The target is bacterial S-adenosylhomocysteine hydrolase.

Target sequence: MAVKRKRTLEQKICYRIKRAKESTFIPKDFSDLSGRDQVLRALRNLIAKNLIIRVGQGVYTRARISSISRRPVPEENLRAIAITALEKSGVTVLPTQYEREYNQGRTTQVPTGMVVGVNKRVKKKIGFNGRFIKYEKVSQPRTD

Starting binder sequence: SEAEKEEIKRLALEKFEKEKKYFTEEQKKQFRDIINNASKYSVEELDERLEKLFKQAKKEAAAR

Every structure and outcome described here is a computed prediction, and no binding has been measured.

Problem: The starting minibinder is the first template, the best design so far on which each mutant is built. What happens with L11→R in its first helix and V43→L in its third?

Solution: The mutant ranks about the same, so the template stays. L11 rests against target S69, whereas arginine hydrogen-bonds to that residue's backbone but brings its positive charge near target R70. The gain and the repulsion may cancel. Position 43 only grazes target R71 with either side chain.

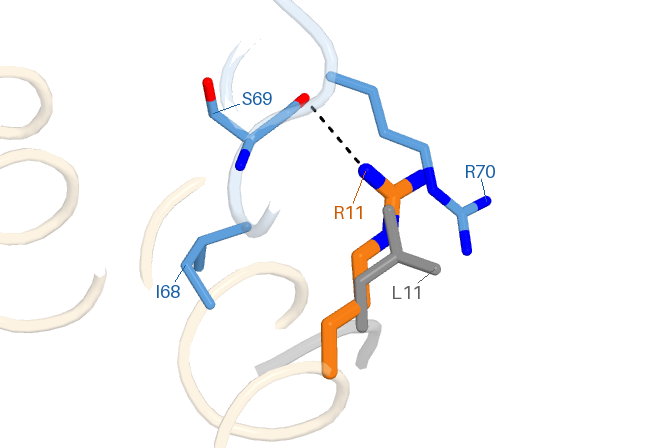
L11→R, with the old side chain in gray, the new one in orange, and target I68, S69 and R70 in blue. Dashes in these pictures mark polar contacts in a single prediction; the text follows the consensus of the predictions, so the two can differ.

Problem: How does the binder fare with K15→W in helix 1 and F54→V in helix 3?

Solution: Predicted binding is far weaker. In the template, K15 and F54 both lie against target I68, but the mutant cannot be placed reliably. Valine may be too short to cover that hydrophobic side chain, or tryptophan may crowd it.

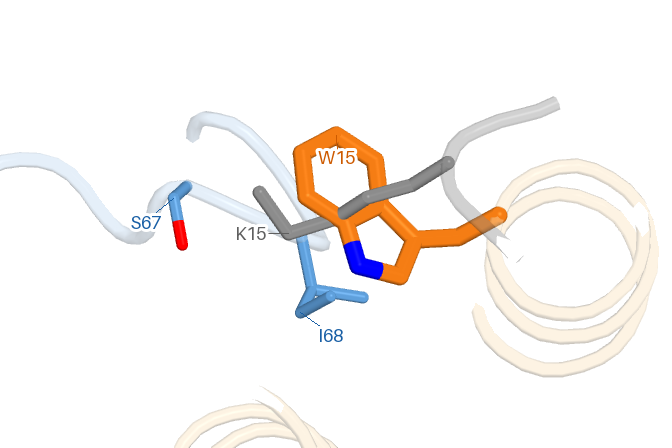
K15→W beside target S67 and I68.

Problem: What follows from D47→R and L50→Y, both in helix 3?

Solution: The calculation strongly disfavors the pair. D47 hydrogen-bonds to target S66 and S69, including the S69 backbone, while L50 touches target I68. No dependable bound structure emerges for the mutant. Arginine presumably cannot replace a short hydrogen-bond acceptor, though the larger tyrosine could also contribute.

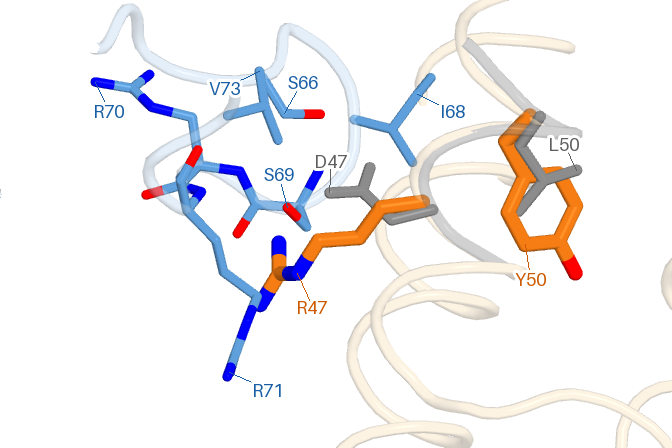
D47→R and L50→Y overlaid on the template's pose, near target S66, I68 and S69.

Problem: Suppose helix 1 takes A12→M and helix 3 takes E51→Q. Where does the mutant rank?

Solution: It ranks far worse, and its position on the target is uncertain. E51 forms a salt bridge with target R64, hydrogen-bonds to the side chain and backbone of S67, and fits against S66 and I68. Glutamine keeps the shape but lacks the charge for that bridge. A12 hardly reaches target I68, and the bulk of methionine may be a separate cost.

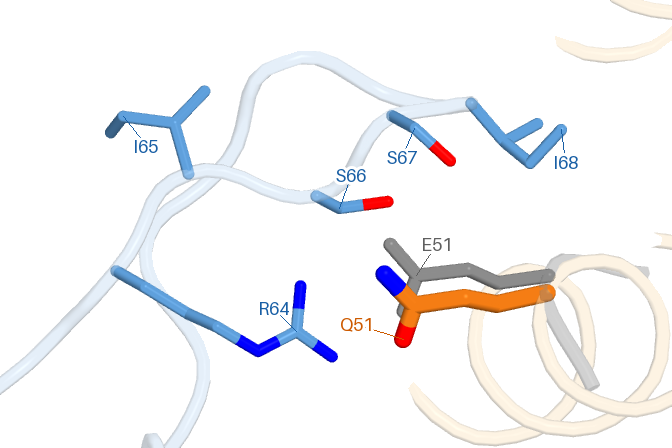
E51→Q superimposed on the template's pose, with target R64 through I68.

Problem: What do I8→L and K15→E, both in helix 1, do to predicted affinity?

Solution: It is essentially unchanged, and neither mutation is kept. Leucine preserves the contact of I8 with target S69 and adds I68. Position 15 trades its contact with target I68 for a salt bridge to R70, and binder E44 now meets target F128. New contacts evidently need not add up to a better design.

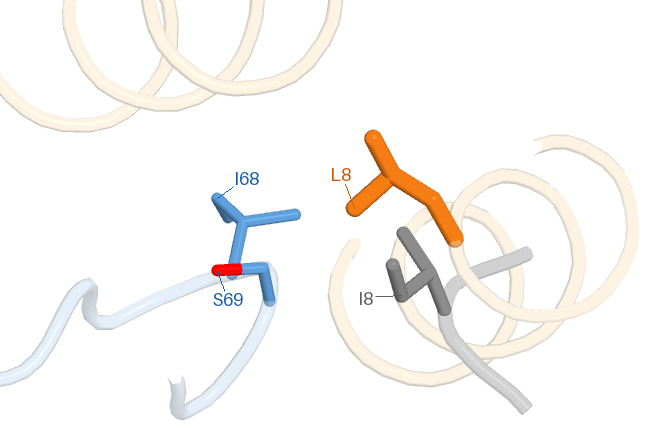
I8→L next to target I68 and S69.

Problem: How does the calculation treat E44→H with E51→L, two changes in helix 3?

Solution: The mutant is heavily disfavored, with no trustworthy placement. E44 lies against target N129 and hydrogen-bonds to it through its own backbone, which histidine could in principle also do. Leucine at 51, however, cannot reproduce glutamate's polar bonds to target R64 and S67, making it the likelier cause.

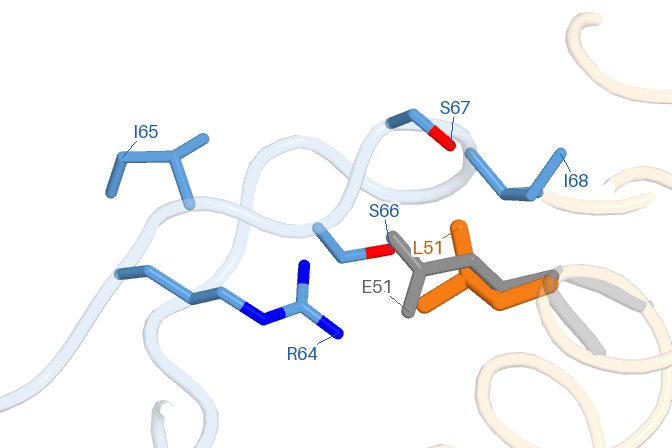
E51→L laid onto the template's pose, facing target R64, S66 and S67.

Problem: What about two conservative mutations in helix 3, L50→F and E51→D?

Solution: Predicted affinity is lower. F50 still touches target I68, and binder L11 now does too. D51 keeps the salt bridge to target R64 and the hydrogen bonds to S67, but loses the close fit against S66 and I68. This suggests that glutamate's length matters alongside its charge, although the added ring at 50 may share the blame.

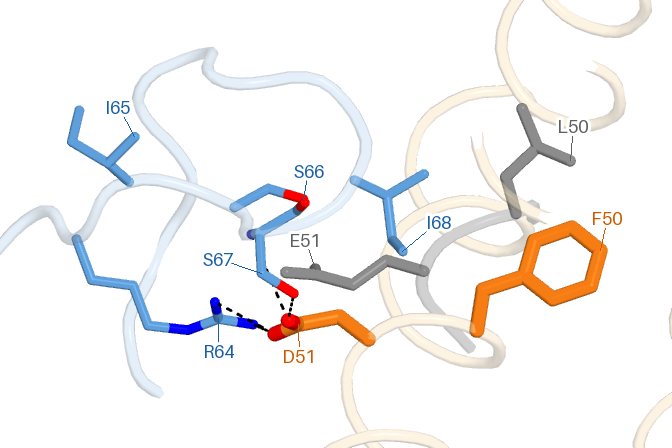
E51→D and L50→F with target R64 through I68.

Problem: Where do E4→P, early in helix 1, and E51→W leave the design?

Solution: It ranks much worse, and the model settles on no clear complex. Both mutations remove an acid that pairs with a target arginine, E4 with R71 and E51 with R64. Proline may also disturb the helix, and tryptophan seems ill suited to the polar groups around target S67.

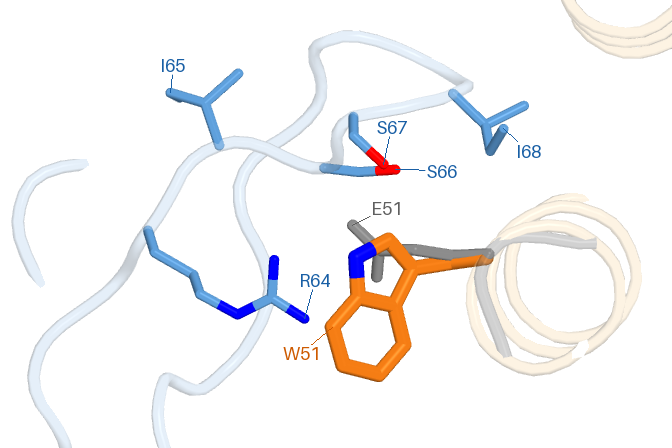
E51→W placed on the template's pose, near target R64, S67 and I68.

Problem: If E51→L is paired with E48→D, a helical turn away, what is the result?

Solution: Predicted binding is much weaker. E48 hydrogen-bonds to target N129 and forms a salt bridge with R131, and the shorter aspartate may struggle to reach them. Without a reliable structure that remains a guess, and losing the acid at 51 could be explanation enough.

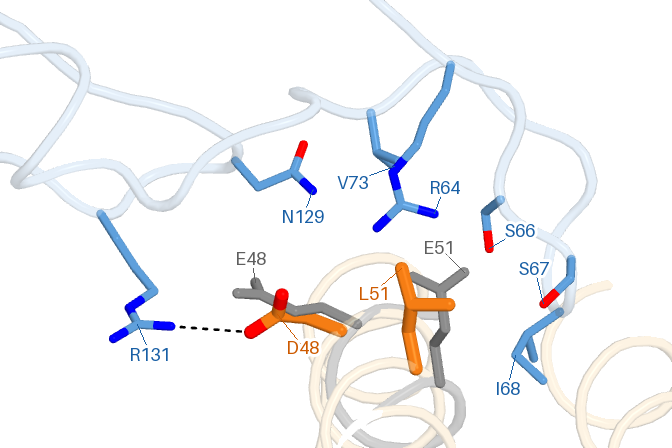
E51→L and E48→D among target R64, S67, N129 and R131.

Problem: And if E51→L comes with its neighbor's mutation, L50→W?

Solution: This mutant ranks worse, though less severely than the earlier leucine mutants. Tryptophan might offer target I68 a broader hydrophobic surface, partly offsetting the lost bonds to target R64 and S67. The binding geometry is too uncertain to confirm this.

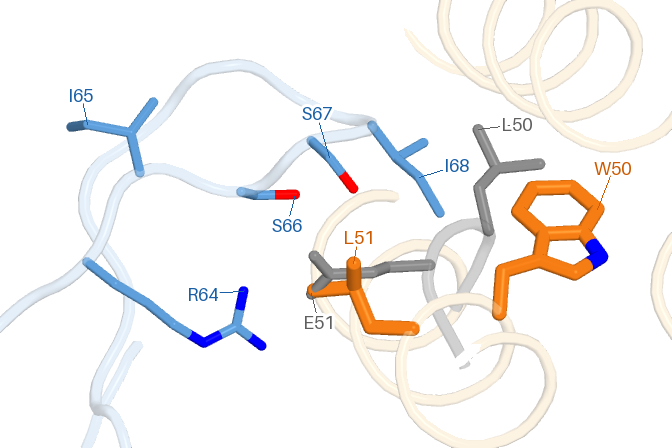
E51→L and L50→W alongside target R64 through I68.

Problem: What happens when isoleucine enters helices 1 and 3, through A12→I and F54→I?

Solution: The calculation disfavors it by a wide margin and finds no convincing arrangement. In the template, A12 skims target I68 and F54 presses against it. As with valine earlier, a smaller, branched residue at 54 may leave I68 poorly covered, while added bulk at 12 may get in the way.

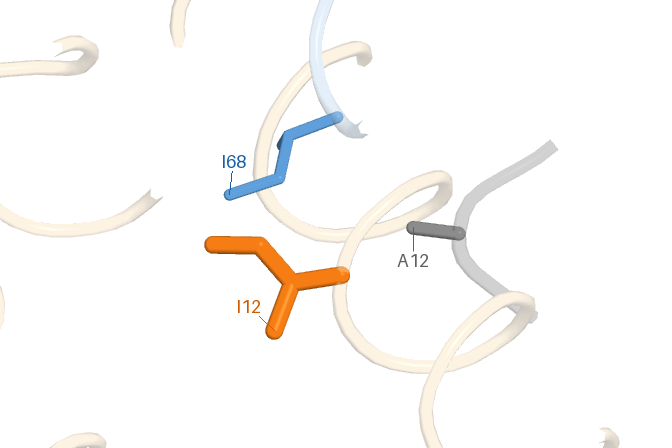
A12→I beside target I68.

Problem: How do two small polar residues fare, introduced by K15→N and E51→T?

Solution: Predicted affinity falls sharply, and the mutant's contacts cannot be assigned. Threonine is neutral and probably too short to span target R64 and S67. Asparagine may give up the contact of K15 with target I68, but the K15→E mutant loses that without a net penalty, so suspicion falls on position 51.

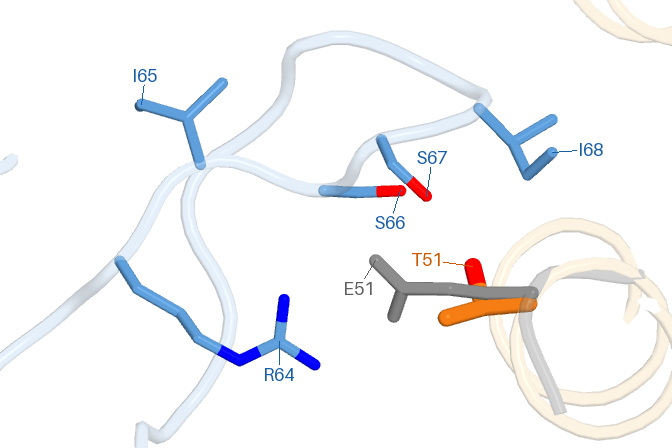
E51→T overlaid on the template's pose, with target R64, S66 and S67.

Problem: What is the effect of the aromatic mutations L11→W and D47→Y?

Solution: The mutant ranks far below the template, with no well-defined binding mode. Both original residues touch target S69, and D47 also hydrogen-bonds to it and to target S66. Large rings plausibly crowd this loop, and tyrosine is a poor mimic of a compact carboxylate.

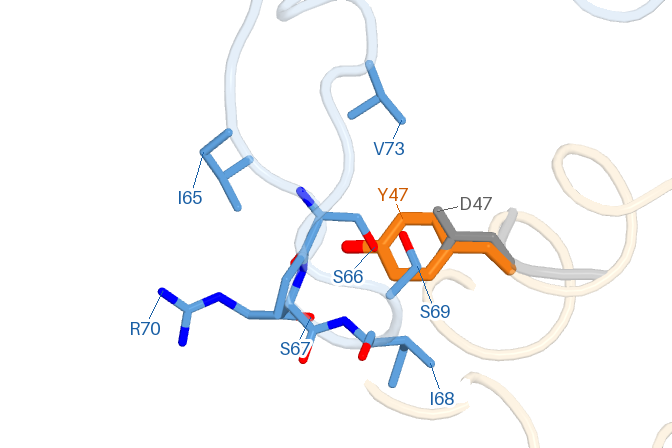
D47→Y set on the template's pose, near target S66, S69 and R70.

Problem: Consider a tyrosine on each of the same two helices, L11→Y and E51→Y. What does the model predict?

Solution: It predicts far weaker binding and leaves the docking unresolved. Tyrosine can hydrogen-bond, but it offers target R64 no negative charge, and its hydroxyl probably overshoots S67. Any effect of the ring at 11 on target S69 cannot be separated out.

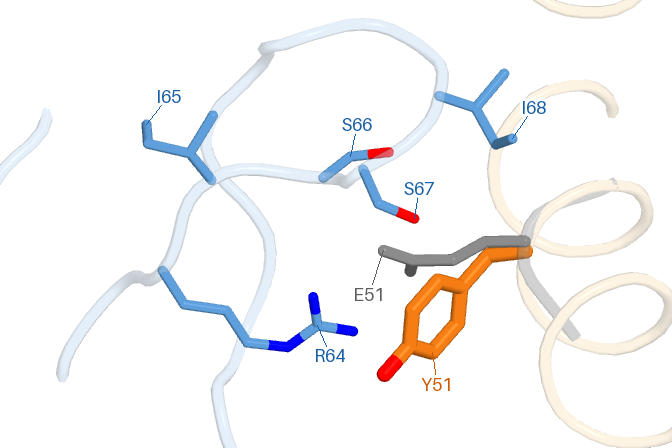
E51→Y superimposed on the template's pose, beside target R64 through I68.

Problem: What comes of shortening two helix 3 side chains with E48→D and E51→S?

Solution: The pair is strongly disfavored, and no credible complex results. Serine has neither the reach nor the charge that E51 presents to target R64. Aspartate keeps the charge at 48 but may sit too far from target R131.

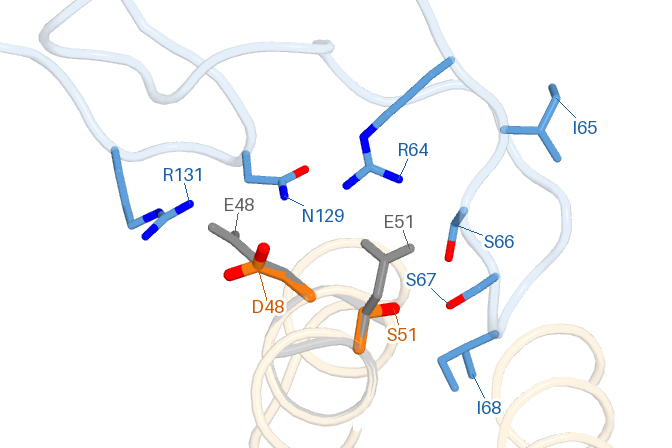
E51→S and E48→D laid onto the template's pose, with target R64, S67, N129 and R131.

Problem: How does E51→L rank when its partner is E48→Q?

Solution: It ranks far worse than the template. The acids that pair with target R64 and R131 both become neutral, which likely reduces attraction to this arginine-rich surface. Glutamine could still hydrogen-bond to target N129, but the prediction is too unsure to show whether it does.

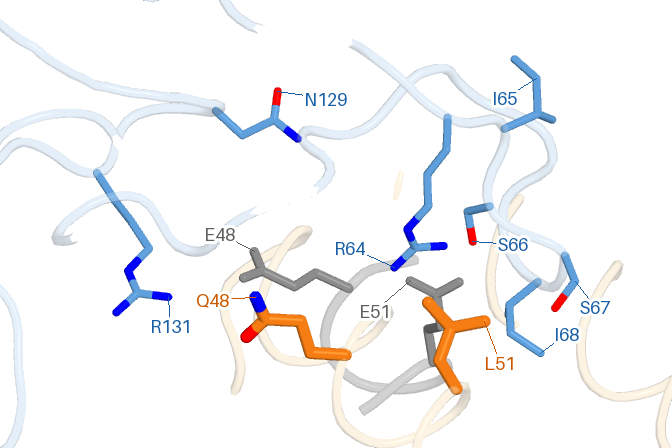
E51→L and E48→Q near target R64, S67, N129 and R131.

Problem: D47→T and E51→Q keep both positions polar and similar in size. What is the outcome?

Solution: Predicted affinity is much lower, and the binder finds no definite seat. Threonine and glutamine can both form hydrogen bonds, yet together they apparently cannot stand in for the carboxylates facing target R64, S66, S67 and S69. Polarity alone seems insufficient here.

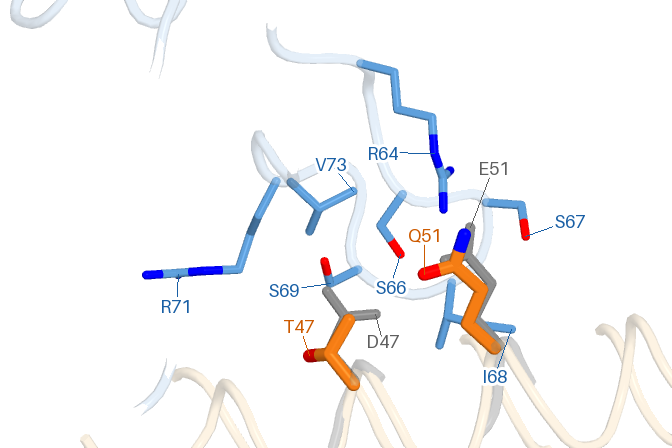
E51→Q and D47→T overlaid on the template's pose, with target R64, S66, S67 and S69.

Problem: What happens with L11→N in helix 1 and E44→A near the start of helix 3?

Solution: The mutant ranks better and becomes the template. Where leucine rests on target S69, asparagine hydrogen-bonds to the backbone of target I68 and lies against R70. Binder E14 gains a salt bridge to target R70, and binder E4 now nestles against target R71. A44 only brushes target N129, giving up the hydrogen bond of E44. A neutral amide at 11 may supply a backbone bond without the repulsion that arginine brings, but neither mutation is tested alone.

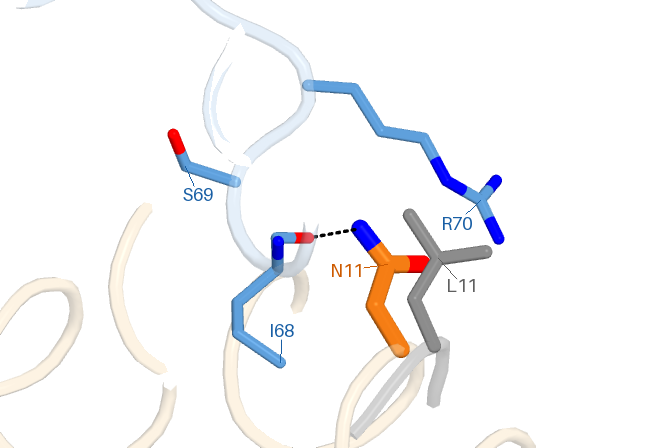
L11→N beside target I68, S69 and R70.

Problem: With N11 and A44 in place, what do E4→L in helix 1 and S42→A in the loop before helix 3 do?

Solution: Predicted binding is far stronger, and both mutations are kept. L4 loses the salt bridge to target R71 but still lies along that residue. S42 has no lasting target contact, whereas A42 sits against target G130. Binder V43 now touches target N129 and shares a backbone-to-backbone hydrogen bond with it, and binder A44 meets target F128. A small nonpolar residue may let the two main chains draw together, although its share of the gain cannot be separated from that of leucine.

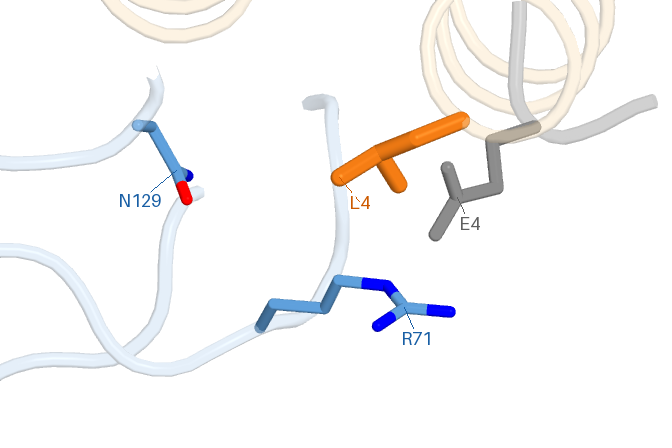
E4→L with target R71 and N129.

This mutant is the best design overall. It carries E4→L, L11→N, S42→A and E44→A, ranks far better than the start, and has a confidently predicted interface.

Final binder sequence: SEALKEEIKRNALEKFEKEKKYFTEEQKKQFRDIINNASKYAVAELDERLEKLFKQAKKEAAAR

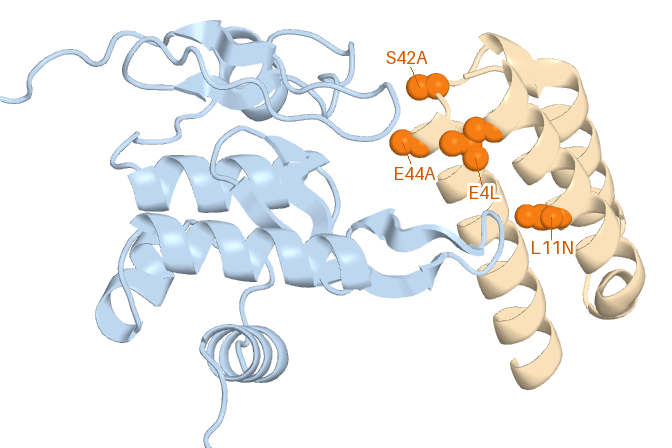
The final complex, with the target in pale blue, the binder in pale orange, and side chains that differ from the start as orange spheres.

What, then, does this target want? The predictions favor two acids on binder helix 3: aspartate at 47 for target S66 and S69, and glutamate at 51 for target R64 and S67. Every mutant altering either ranks worse, though always with a second mutation present. Beside them, the favored designs keep hydrophobic L50 and F54 against target I68, and E48 paired with target R131.

The edges leave more room for change. The best predicted design has leucine at 4 along target R71, a neutral amide at 11 for the target I68 backbone, and E7 and E14 paired with target R71 and R70. Alanines at 42 and 44 accompany close backbone pairing with the target loop from F128 to G130. The calculations argue against neutralizing or resizing the acids at 47 and 51, and against combinations that put an aromatic ring at 50 or a smaller branched residue at 54.